The starting design was an antibody Fv that sat against a basic face of large ribosomal subunit protein eL31 from an unclassified Candidatus Bathyarchaeota, covering two helical stretches and the loops beside them. Every structure and binding effect described here was computed, and nothing was measured.

Target sequence: MSGEETSEERVITINLKRIWEYSGRVRAPKAVRFVREQAARHLKTNPENVKIDEELNRYIWSRGLKHPPRKVRVKAERTEEDMYVLKLAG

Starting design: VH: QVQLVQSGAEVKKPGASVKVSCKAFGYTITDSLIHWVRQAPGQGLEWVGWIDPDLDLTNYAQKFQGRVTMTRDTSISTAYMELSRLRSDDTAVYYCARGTPDTEGLDIWGQGTMVTVSS VL: DIQMTQSPSSVSASVGDRVTIACRASESIDDELNWYQQRPGKAPQLLIYAASKLQSGVPSRFSGSGSGTDFTLTINSLQPEDFATYYCQQYYGWTWTFGGGTKLEIK

Computed backbone of the complex, before any changes:
């Protein structure tokens, strides 16, 4: 953890299969919200402190409105105090 | 009743920018995406992009990437589209429309805003 | 981007006729296609979503069919108010695209 830099990186795997199992209408916006919420829980912060990077948003939307991925790996980079940006992990 | 009300017509010179507003009534603006679609005179519909007002996330058509910015102010239930470095072929009616996951289409449209770009 | 090709670009028909408008996608889009009607000087209105599902308030003389790459909009027993331009639009991909439109003129 670098106290002098604004970022601290953690990789989180978020399983979206549960959403698919409970709803035949899983949509990309709901998946993005779920990713933010699950990451916030893992990071022990509020969802409002977690921003979604443009590339991650593109990835979740990459198969259109109705076909979010079933799993996504994200990098959580700390930017300030309790603030994070989620990026797509390789 | 649900409706989207847009700002009035604009006349601009090439190289300028324009910002069109879209105010939502009768529903919570963060419950749905707002899409922007334009139509040049006598031409078809062209998708510009969308904004998710809840997450403040956007997606733009490749043609507009780098020239369009979509924003919102949820406290006044309003979405915005700004198009920069205007050219004469940006002359069009610009529509905002609501797209909800449940309807799978653009079910409520604004009245349109004519933007004219002329020297 | 997924390209949508509409045909014909225009059609003239009489009240009471059956009209069919075609839309073809450049790649499979499953059933993720919408149809819109635009009357002169008005904003577009959603007619059909998910290729075949009728939007609330749309008359039953409108129907949609197809999946994959080939889709049709059918208007049975054409009425004077159906004079308009019709657009298909895909929402399968990352970006959304409209077809070029079909202008329906009533004789």
């Amino acid at each position: 953890m670098s106290g002098e830099e604004t970022s601290e990186e953690r990789v989180i795997t978020i399983n979206l299969k549960r959403i698919w199992e409970y709803s035949g209408r899983v949509r990309a916006p709901k998946a993005v919200r779920f990713v933010r919420e699950q990451a916030a829980r893992h990071l022990k912060t509020n969802p409002e402190n977690v921003k979604i990077d443009e590339e991650l948003n593109r990835y979740i939307w990459s198969r259109g409105l109705k076909h979010p991925p079933r799993k996504v790996r994200v990098k959580a980079e700390r930017t300030e105090e309790d603030m994070y940006v989620l990026k797509l992990a390789g | 009743q649900v409706q989207l009300v847009q700002s009035g017509a604009e006349v601009k010179k090439p190289g300028a920018s324009v910002k069109v507003s879209c105010k939502a009534f009768g529903y919570t603006i963060t419950d749905s995406l707002i899409h922007w679609v334009r139509q040049a005179p006598g031409q078809g519909l062209e998708w510009v992009g969308w904004i998710d007002p809840d997450l403040d996330l956007t997606n733009y058509a490749q043609k507009f990437q780098g020239r369009v910015t979509m924003t919102r102010d949820t406290s006044i239930s309003t979405a915005y589209m700004e198009l920069s470095r205007l050219r004469s072929d940006d002359t069009a009616v610009y529509y905002c429309a609501r797209g909800t996951p449940d309807t799978e289409g653009l079910d409520i449209w604004g009245q349109g805003t004519m933007v004219t770009v002329s020297s | 981007d997924i390209q949508m090709t509409q045909s014909p670009s225009s059609v003239s028909a009489s009240v009471g006729d059956r009209v069919t408008i075609a839309c073809r996608a450049s790649e499979s889009i499953d059933d993720e296609l919408n149809w819109y009607q635009q009357r002169p000087g008005k904003a577009p209105q959603l007619l059909i979503y998910a290729a075949s599902k009728l939007q609330s308030g749309v008359p039953s003389r409108f129907s949609g069919s197809g999946s994959g790459t080939d889709f049709t909009l059918t208007i049975n027993s054409l009425q004077p108010e159906d004079f308009a331009t019709y657009y298909c639009q895909q929402y399968y991909g990352w970006t959304w695209t409209f077809g070029g439109g079909t202008k329906l003129e009533i004789k």

Binder residues carry H: or L: for the heavy or light chain, and target residues have no prefix. Numbering runs sequentially along each chain rather than by an antibody scheme.

H:Leu33, H:Trp50 and L:Trp94 gathered around the target's Trp61, while H:Leu55 lay along the helix bearing Val32, Arg33 and Arg36. Salt bridges joined H:Asp52 and H:Asp54 to Arg33, H:Glu104 to Arg27 and Lys66, and L:Asp31 to Lys66. Each mutant was built on and compared with the best design so far, called the template.

The first mutant was H:Pro101Leu/L:Glu32Asp. The proline, in CDR-H3, had rested on Arg27, and the glutamate, in CDR-L1, had touched Lys66 and hydrogen-bonded to His67. The calculation favored the pair, which became the template. The leucine lay against Pro29, Lys30 and Arg33, and the aspartate formed a salt bridge with Lys66. H:Asp102 also paired with Lys30, and H:Thr30 gained a backbone hydrogen bond to Arg33. Fuller helix packing and better charge pairing may both have helped, but the mutations were not tested separately.

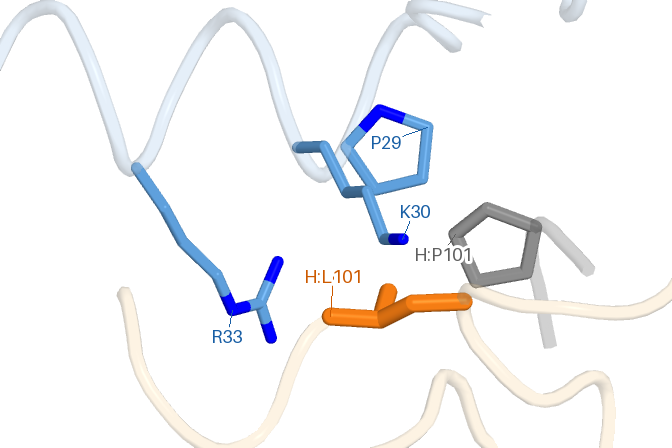
H:Pro101Leu beside Pro29, Lys30 and Arg33, with the old binder laid onto the new pose, the old side chain gray, the new one orange and target residues blue. The close-ups each come from a single predicted structure, whose polar contacts are dashed; the text counts only contacts that most of the models share.

H:Glu104Gly/L:Trp94Gly changed both CDR3 loops. The glutamate had touched Leu65 and paired with Arg27 and Lys66, while the tryptophan had lain against Arg58 and Trp61. The result was a large predicted loss. The glycines only grazed the target, and H:Leu33 came away from Pro29. Removing a complementary charge and a broad aromatic surface probably both mattered, and glycine may also have loosened the loops.

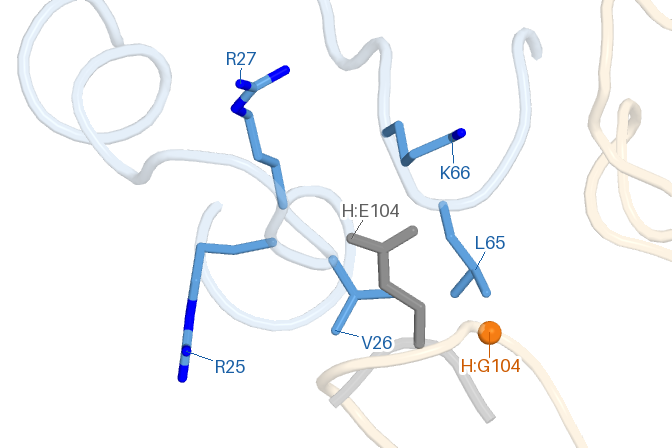
H:Glu104Gly with Arg25, Val26, Arg27, Leu65 and Lys66.

H:Glu104Gly/L:Trp94Ser replaced the same acid beside Arg27 and Lys66, and put a small polar residue where the indole had met Arg58 and Trp61. It was strongly disfavored by the calculation. The serine scarcely reached Trp61, and new salt bridges from L:Asp31 and L:Asp32 to Arg25 apparently could not make up for the missing side chains.

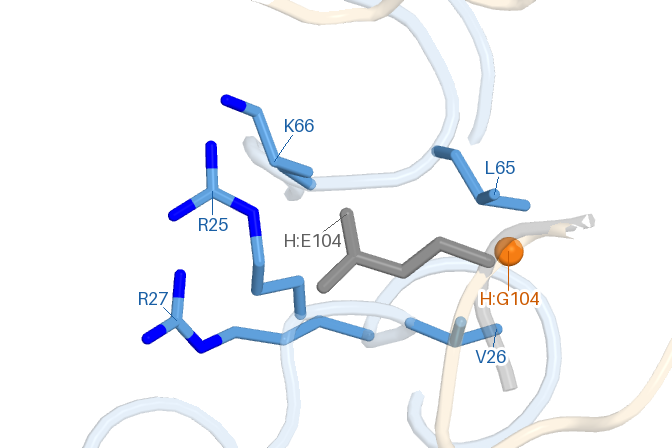
H:Glu104Gly in the serine-containing mutant, near Arg25, Arg27, Leu65 and Lys66.

In CDR-H2, H:Asp54Ser/H:Leu55Phe altered an aspartate that had paired with Arg33 and Arg36 and a leucine that had covered Val32 and both arginines. A predicted loss followed. The serine made only faint contact with the arginines, and the phenylalanine met Val32, Arg36 and Ile52 but left Arg33. The cost could have come from the lost salt bridges, the bulkier ring or both.

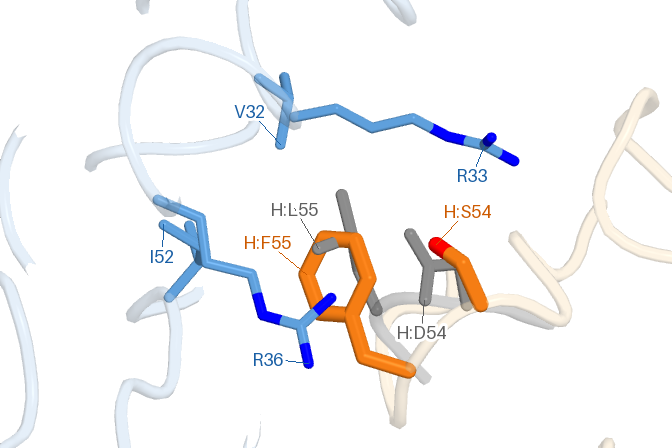
H:Asp54Ser/H:Leu55Phe with Val32, Arg33, Arg36 and Ile52.

L:Tyr92Leu/L:Gly93Thr fell in CDR-L3, where the tyrosine had brushed Arg63, Gly64 and His67, and the glycine only Gly64. The calculation disfavored this mutant. The leucine made a backbone-to-backbone hydrogen bond with Leu65, and the threonine stayed loosely beside Gly64. Elsewhere, salt bridges formed to Arg25, while H:Glu104 lost its bridge to Arg27 and H:Leu33 left Pro29. These mixed changes offered no clear explanation.

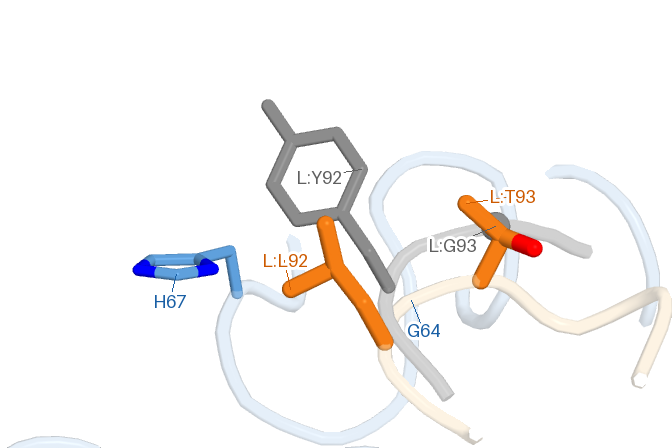
L:Tyr92Leu/L:Gly93Thr beside Gly64 and His67.

H:Leu55Phe/H:Leu101Met exchanged two leucines on the same target helix, the first touching Val32, Arg33 and Arg36, the second Pro29, Lys30 and Arg33. This brought a predicted loss, although both new side chains kept the same partners. The contacts did not account for it; leucine may simply have fitted one or both sites better than a flat ring or a more flexible chain.

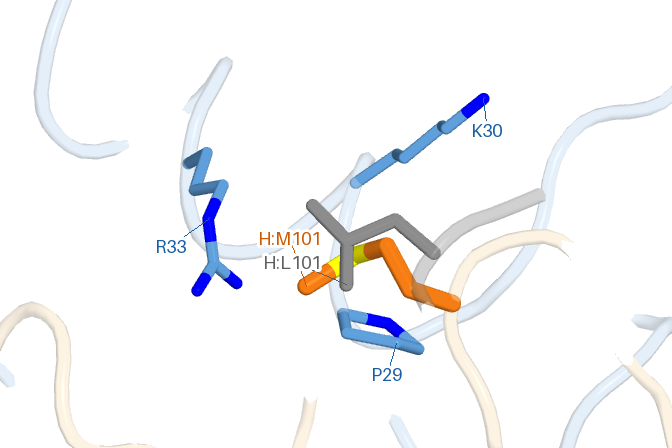
H:Leu101Met against Pro29, Lys30 and Arg33.

H:Thr30Trp/L:Asp31Trp placed a tryptophan in each CDR1. The threonine had made a backbone hydrogen bond to Arg33, and the aspartate a salt bridge with Lys66. Predicted binding was essentially unchanged, and the template was kept. H:Trp30 just grazed Arg33, and L:Trp31 found no lasting partner. Both positions seemed tolerant, perhaps because other acids already lay near Arg33 and Lys66.

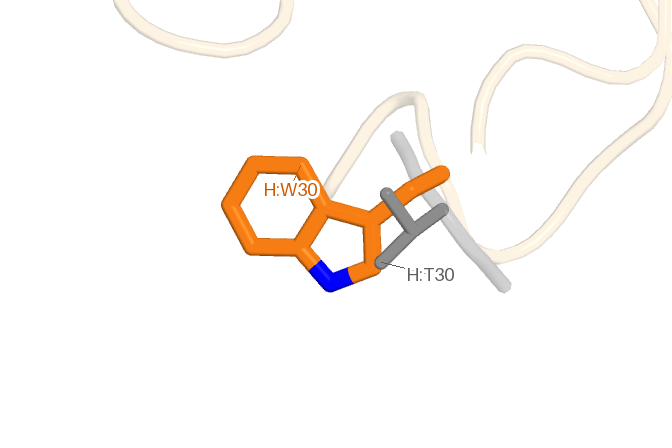
H:Thr30Trp, with no target residue close enough to be drawn.

H:Glu104Gln swapped the acid that had contacted Arg27, Leu65 and Lys66 for an amide of nearly the same size. The predicted loss was large. The glutamine kept only Leu65, the binder shifted on the target, and H:Leu33 lost both Pro29 and Trp61. As a lone mutation, it suggested that a negative charge here helped to seat the whole Fv against the basic loops.

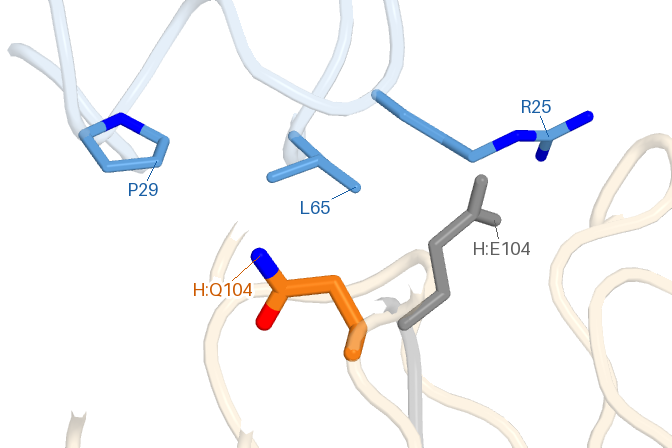
H:Glu104Gln with Arg25, Pro29 and Leu65, the old binder laid onto the new pose.

H:Thr100Asn changed a CDR-H3 residue that had made no consistent contact with the target. It gave a predicted gain and was carried into the template. The asparagine itself only brushed Val26, but H:Leu101 traded Arg33 for Val26, and H:Asp54 added a backbone hydrogen bond to Arg36. H:Glu104 moved against Arg25 and gave up its bridges to Arg27 and Lys66. The benefit was probably indirect, through loop shape, and the glutamate apparently did not need those particular partners.

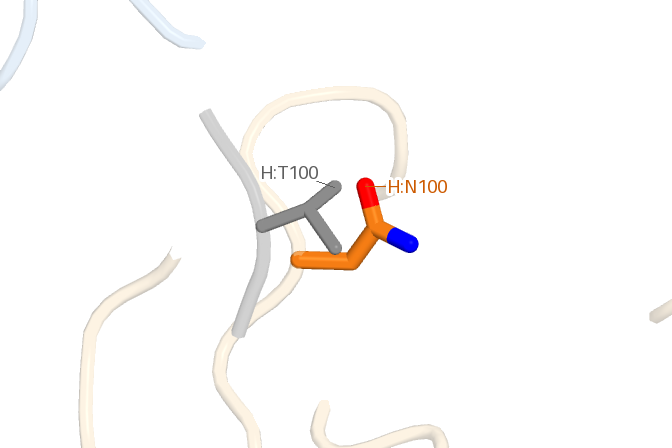
H:Thr100Asn, with no target residue near enough to appear.

L:Trp94Ser was then tried alone, at a tryptophan that in this template lay on Arg58. It was disfavored by the calculation. The serine made glancing contacts with Trp61, Ser62 and Gly64, and across the interface the backbone hydrogen bonds from H:Thr30 to Arg33 and from H:Asp54 to Arg36 disappeared. The indole therefore seemed both to cover its helix and to steady the binder's position.

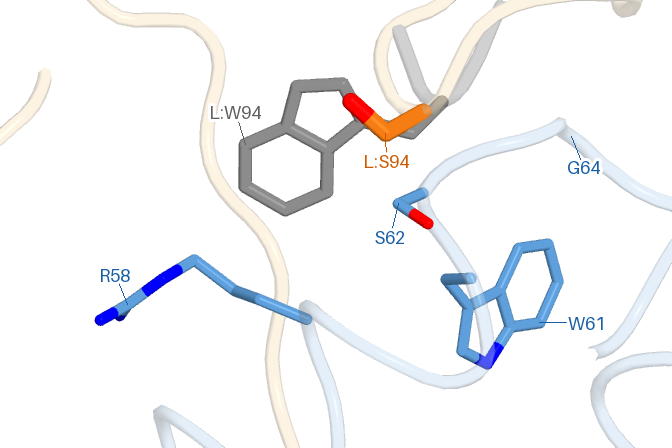
L:Trp94Ser with Arg58, Trp61, Ser62 and Gly64.

H:Leu33Phe/L:Trp94Ser combined that replacement beside Arg58 with one in CDR-H1, where the leucine had spanned Pro29 and Trp61. Here the calculation returned a large loss. The phenylalanine held Trp61 but not Pro29, and the serine settled on Ser62. Since the serine alone had cost less on the same template, the phenylalanine likely added a penalty, perhaps by fitting poorly between the two target residues.

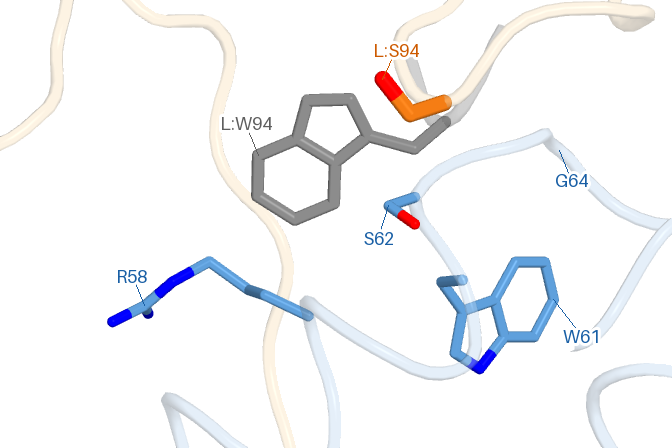
L:Trp94Ser in the double mutant, near Arg58, Trp61, Ser62 and Gly64.

In H:Asp102Ile/L:Tyr91Phe, the CDR-H3 aspartate had lightly touched Val26 and Lys30, and the CDR-L3 tyrosine had rested on Leu65. The calculation strongly disfavored the pair. It could not place the binder reliably, so no new contacts could be read. Losing an acid near a basic surface or losing the tyrosine hydroxyl might have been responsible, but the cause remained unresolved.

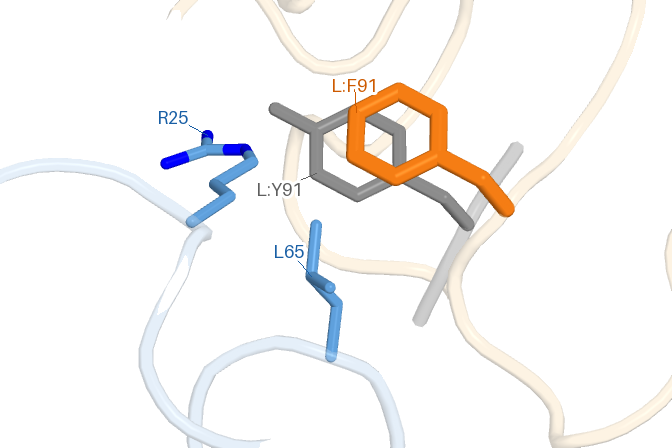
L:Tyr91Phe with Arg25 and Leu65.

H:Leu33Phe/H:Leu55Glu replaced the leucine on Pro29 and Trp61 and the one on Val32, Arg33 and Arg36. A large predicted loss resulted, and the modelled complex was too uncertain to interpret. Although a glutamate might seem suited to two arginines, it would also have put a charge against nonpolar Val32. Its effect could not be separated from that of the phenylalanine.

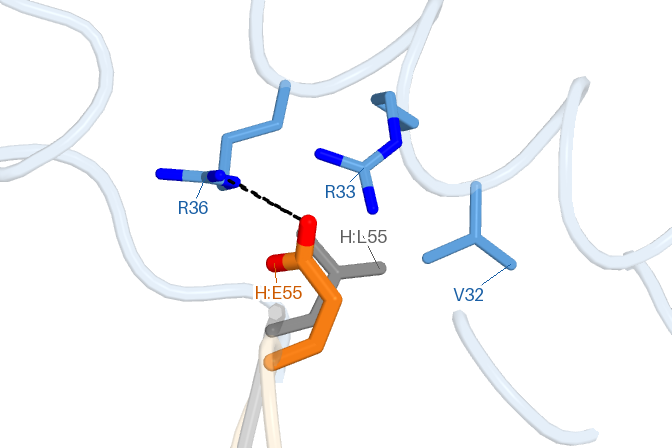
H:Leu55Glu with Val32, Arg33 and Arg36.

H:Leu57Val/H:Gly99Leu shortened a CDR-H2 residue that had touched Ile52 and Asn57, and added a side chain at a CDR-H3 glycine with no regular target partner. This mutant was favored by the calculation and became the template. The valine kept both neighbors and the leucine just reached Leu65, while a few contacts elsewhere lapsed. The contacts gave no obvious reason for the gain, though replacing glycine may have stiffened the loop, or valine may have fitted more neatly.

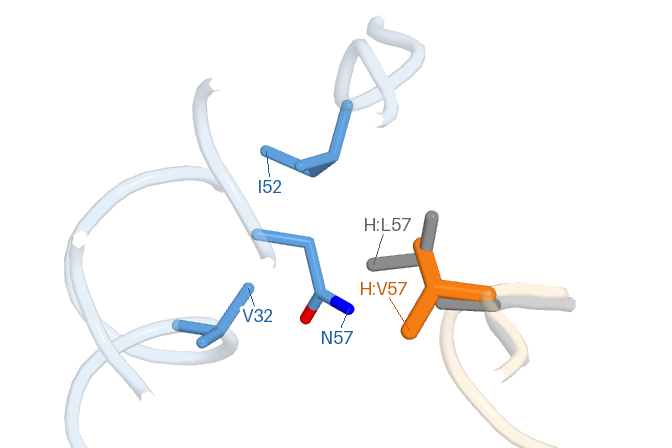
H:Leu57Val beside Val32, Ile52 and Asn57.

H:Leu55Asn/L:Gly93Thr introduced polar side chains where the leucine had covered Val32, Arg33 and Arg36 and the glycine had skimmed Gly64. It came out as a large predicted loss. The asparagine retained only Arg36, and the threonine added no contact. Lost nonpolar packing was a plausible cause, though the threonine had also appeared in an earlier disfavored mutant and may have contributed.

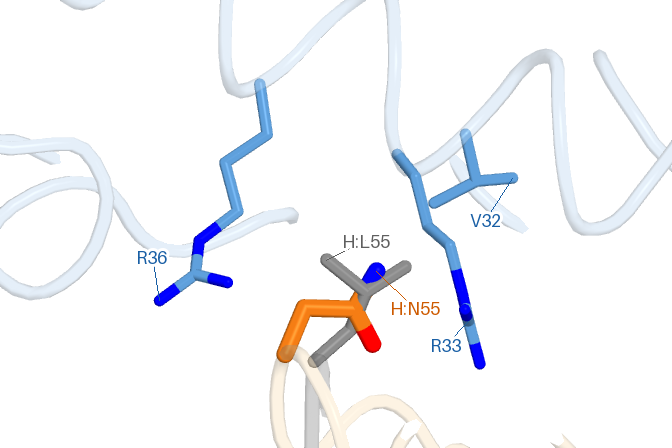
H:Leu55Asn with Val32, Arg33 and Arg36.

The best design overall carried H:Leu57Val/H:Gly99Leu/H:Thr100Asn/H:Pro101Leu/L:Glu32Asp. It showed a large predicted gain over the start, and its interface was modelled with confidence.

Final design: VH: QVQLVQSGAEVKKPGASVKVSCKAFGYTITDSLIHWVRQAPGQGLEWVGWIDPDLDVTNYAQKFQGRVTMTRDTSISTAYMELSRLRSDDTAVYYCARLNLDTEGLDIWGQGTMVTVSS VL: DIQMTQSPSSVSASVGDRVTIACRASESIDDDLNWYQQRPGKAPQLLIYAASKLQSGVPSRFSGSGSGTDFTLTINSLQPEDFATYYCQQYYGWTWTFGGGTKLEIK

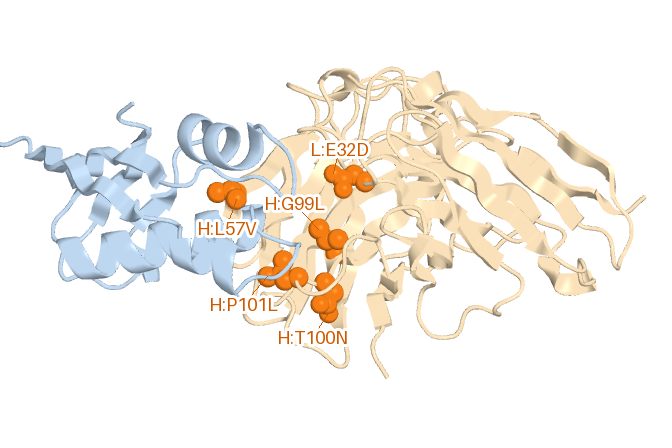
The whole final complex, with the target pale blue, the binder pale orange and the side chains that differ from the start as orange spheres.

Against this target, the predictions favored a binder that combined close-fitting nonpolar side chains with acids facing the basic residues. Single mutations supported an acid at H:104, which ended up paired with Arg25, a tryptophan at L:94 over Arg58 and Trp61, and an asparagine at H:100, probably for loop shape. Leucines at H:33, H:55 and H:101 covered the helix from Pro29 to Arg36, with H:Trp50 on Trp61, H:Val57 on Ile52 and Asn57, and L:Tyr91 on Leu65. H:Asp52 and H:Asp54 met the helical arginines, and L:Asp31 and L:Asp32 met Lys66.

The calculation argued against neutralizing H:104 or shrinking L:94. On the less direct evidence of paired mutations, it also disfavored phenylalanine at H:33, aromatic or polar residues at H:55, threonine at L:93 and removal of the acids at H:54 and H:102. Extra bulk at H:30 and L:31 brought no predicted benefit.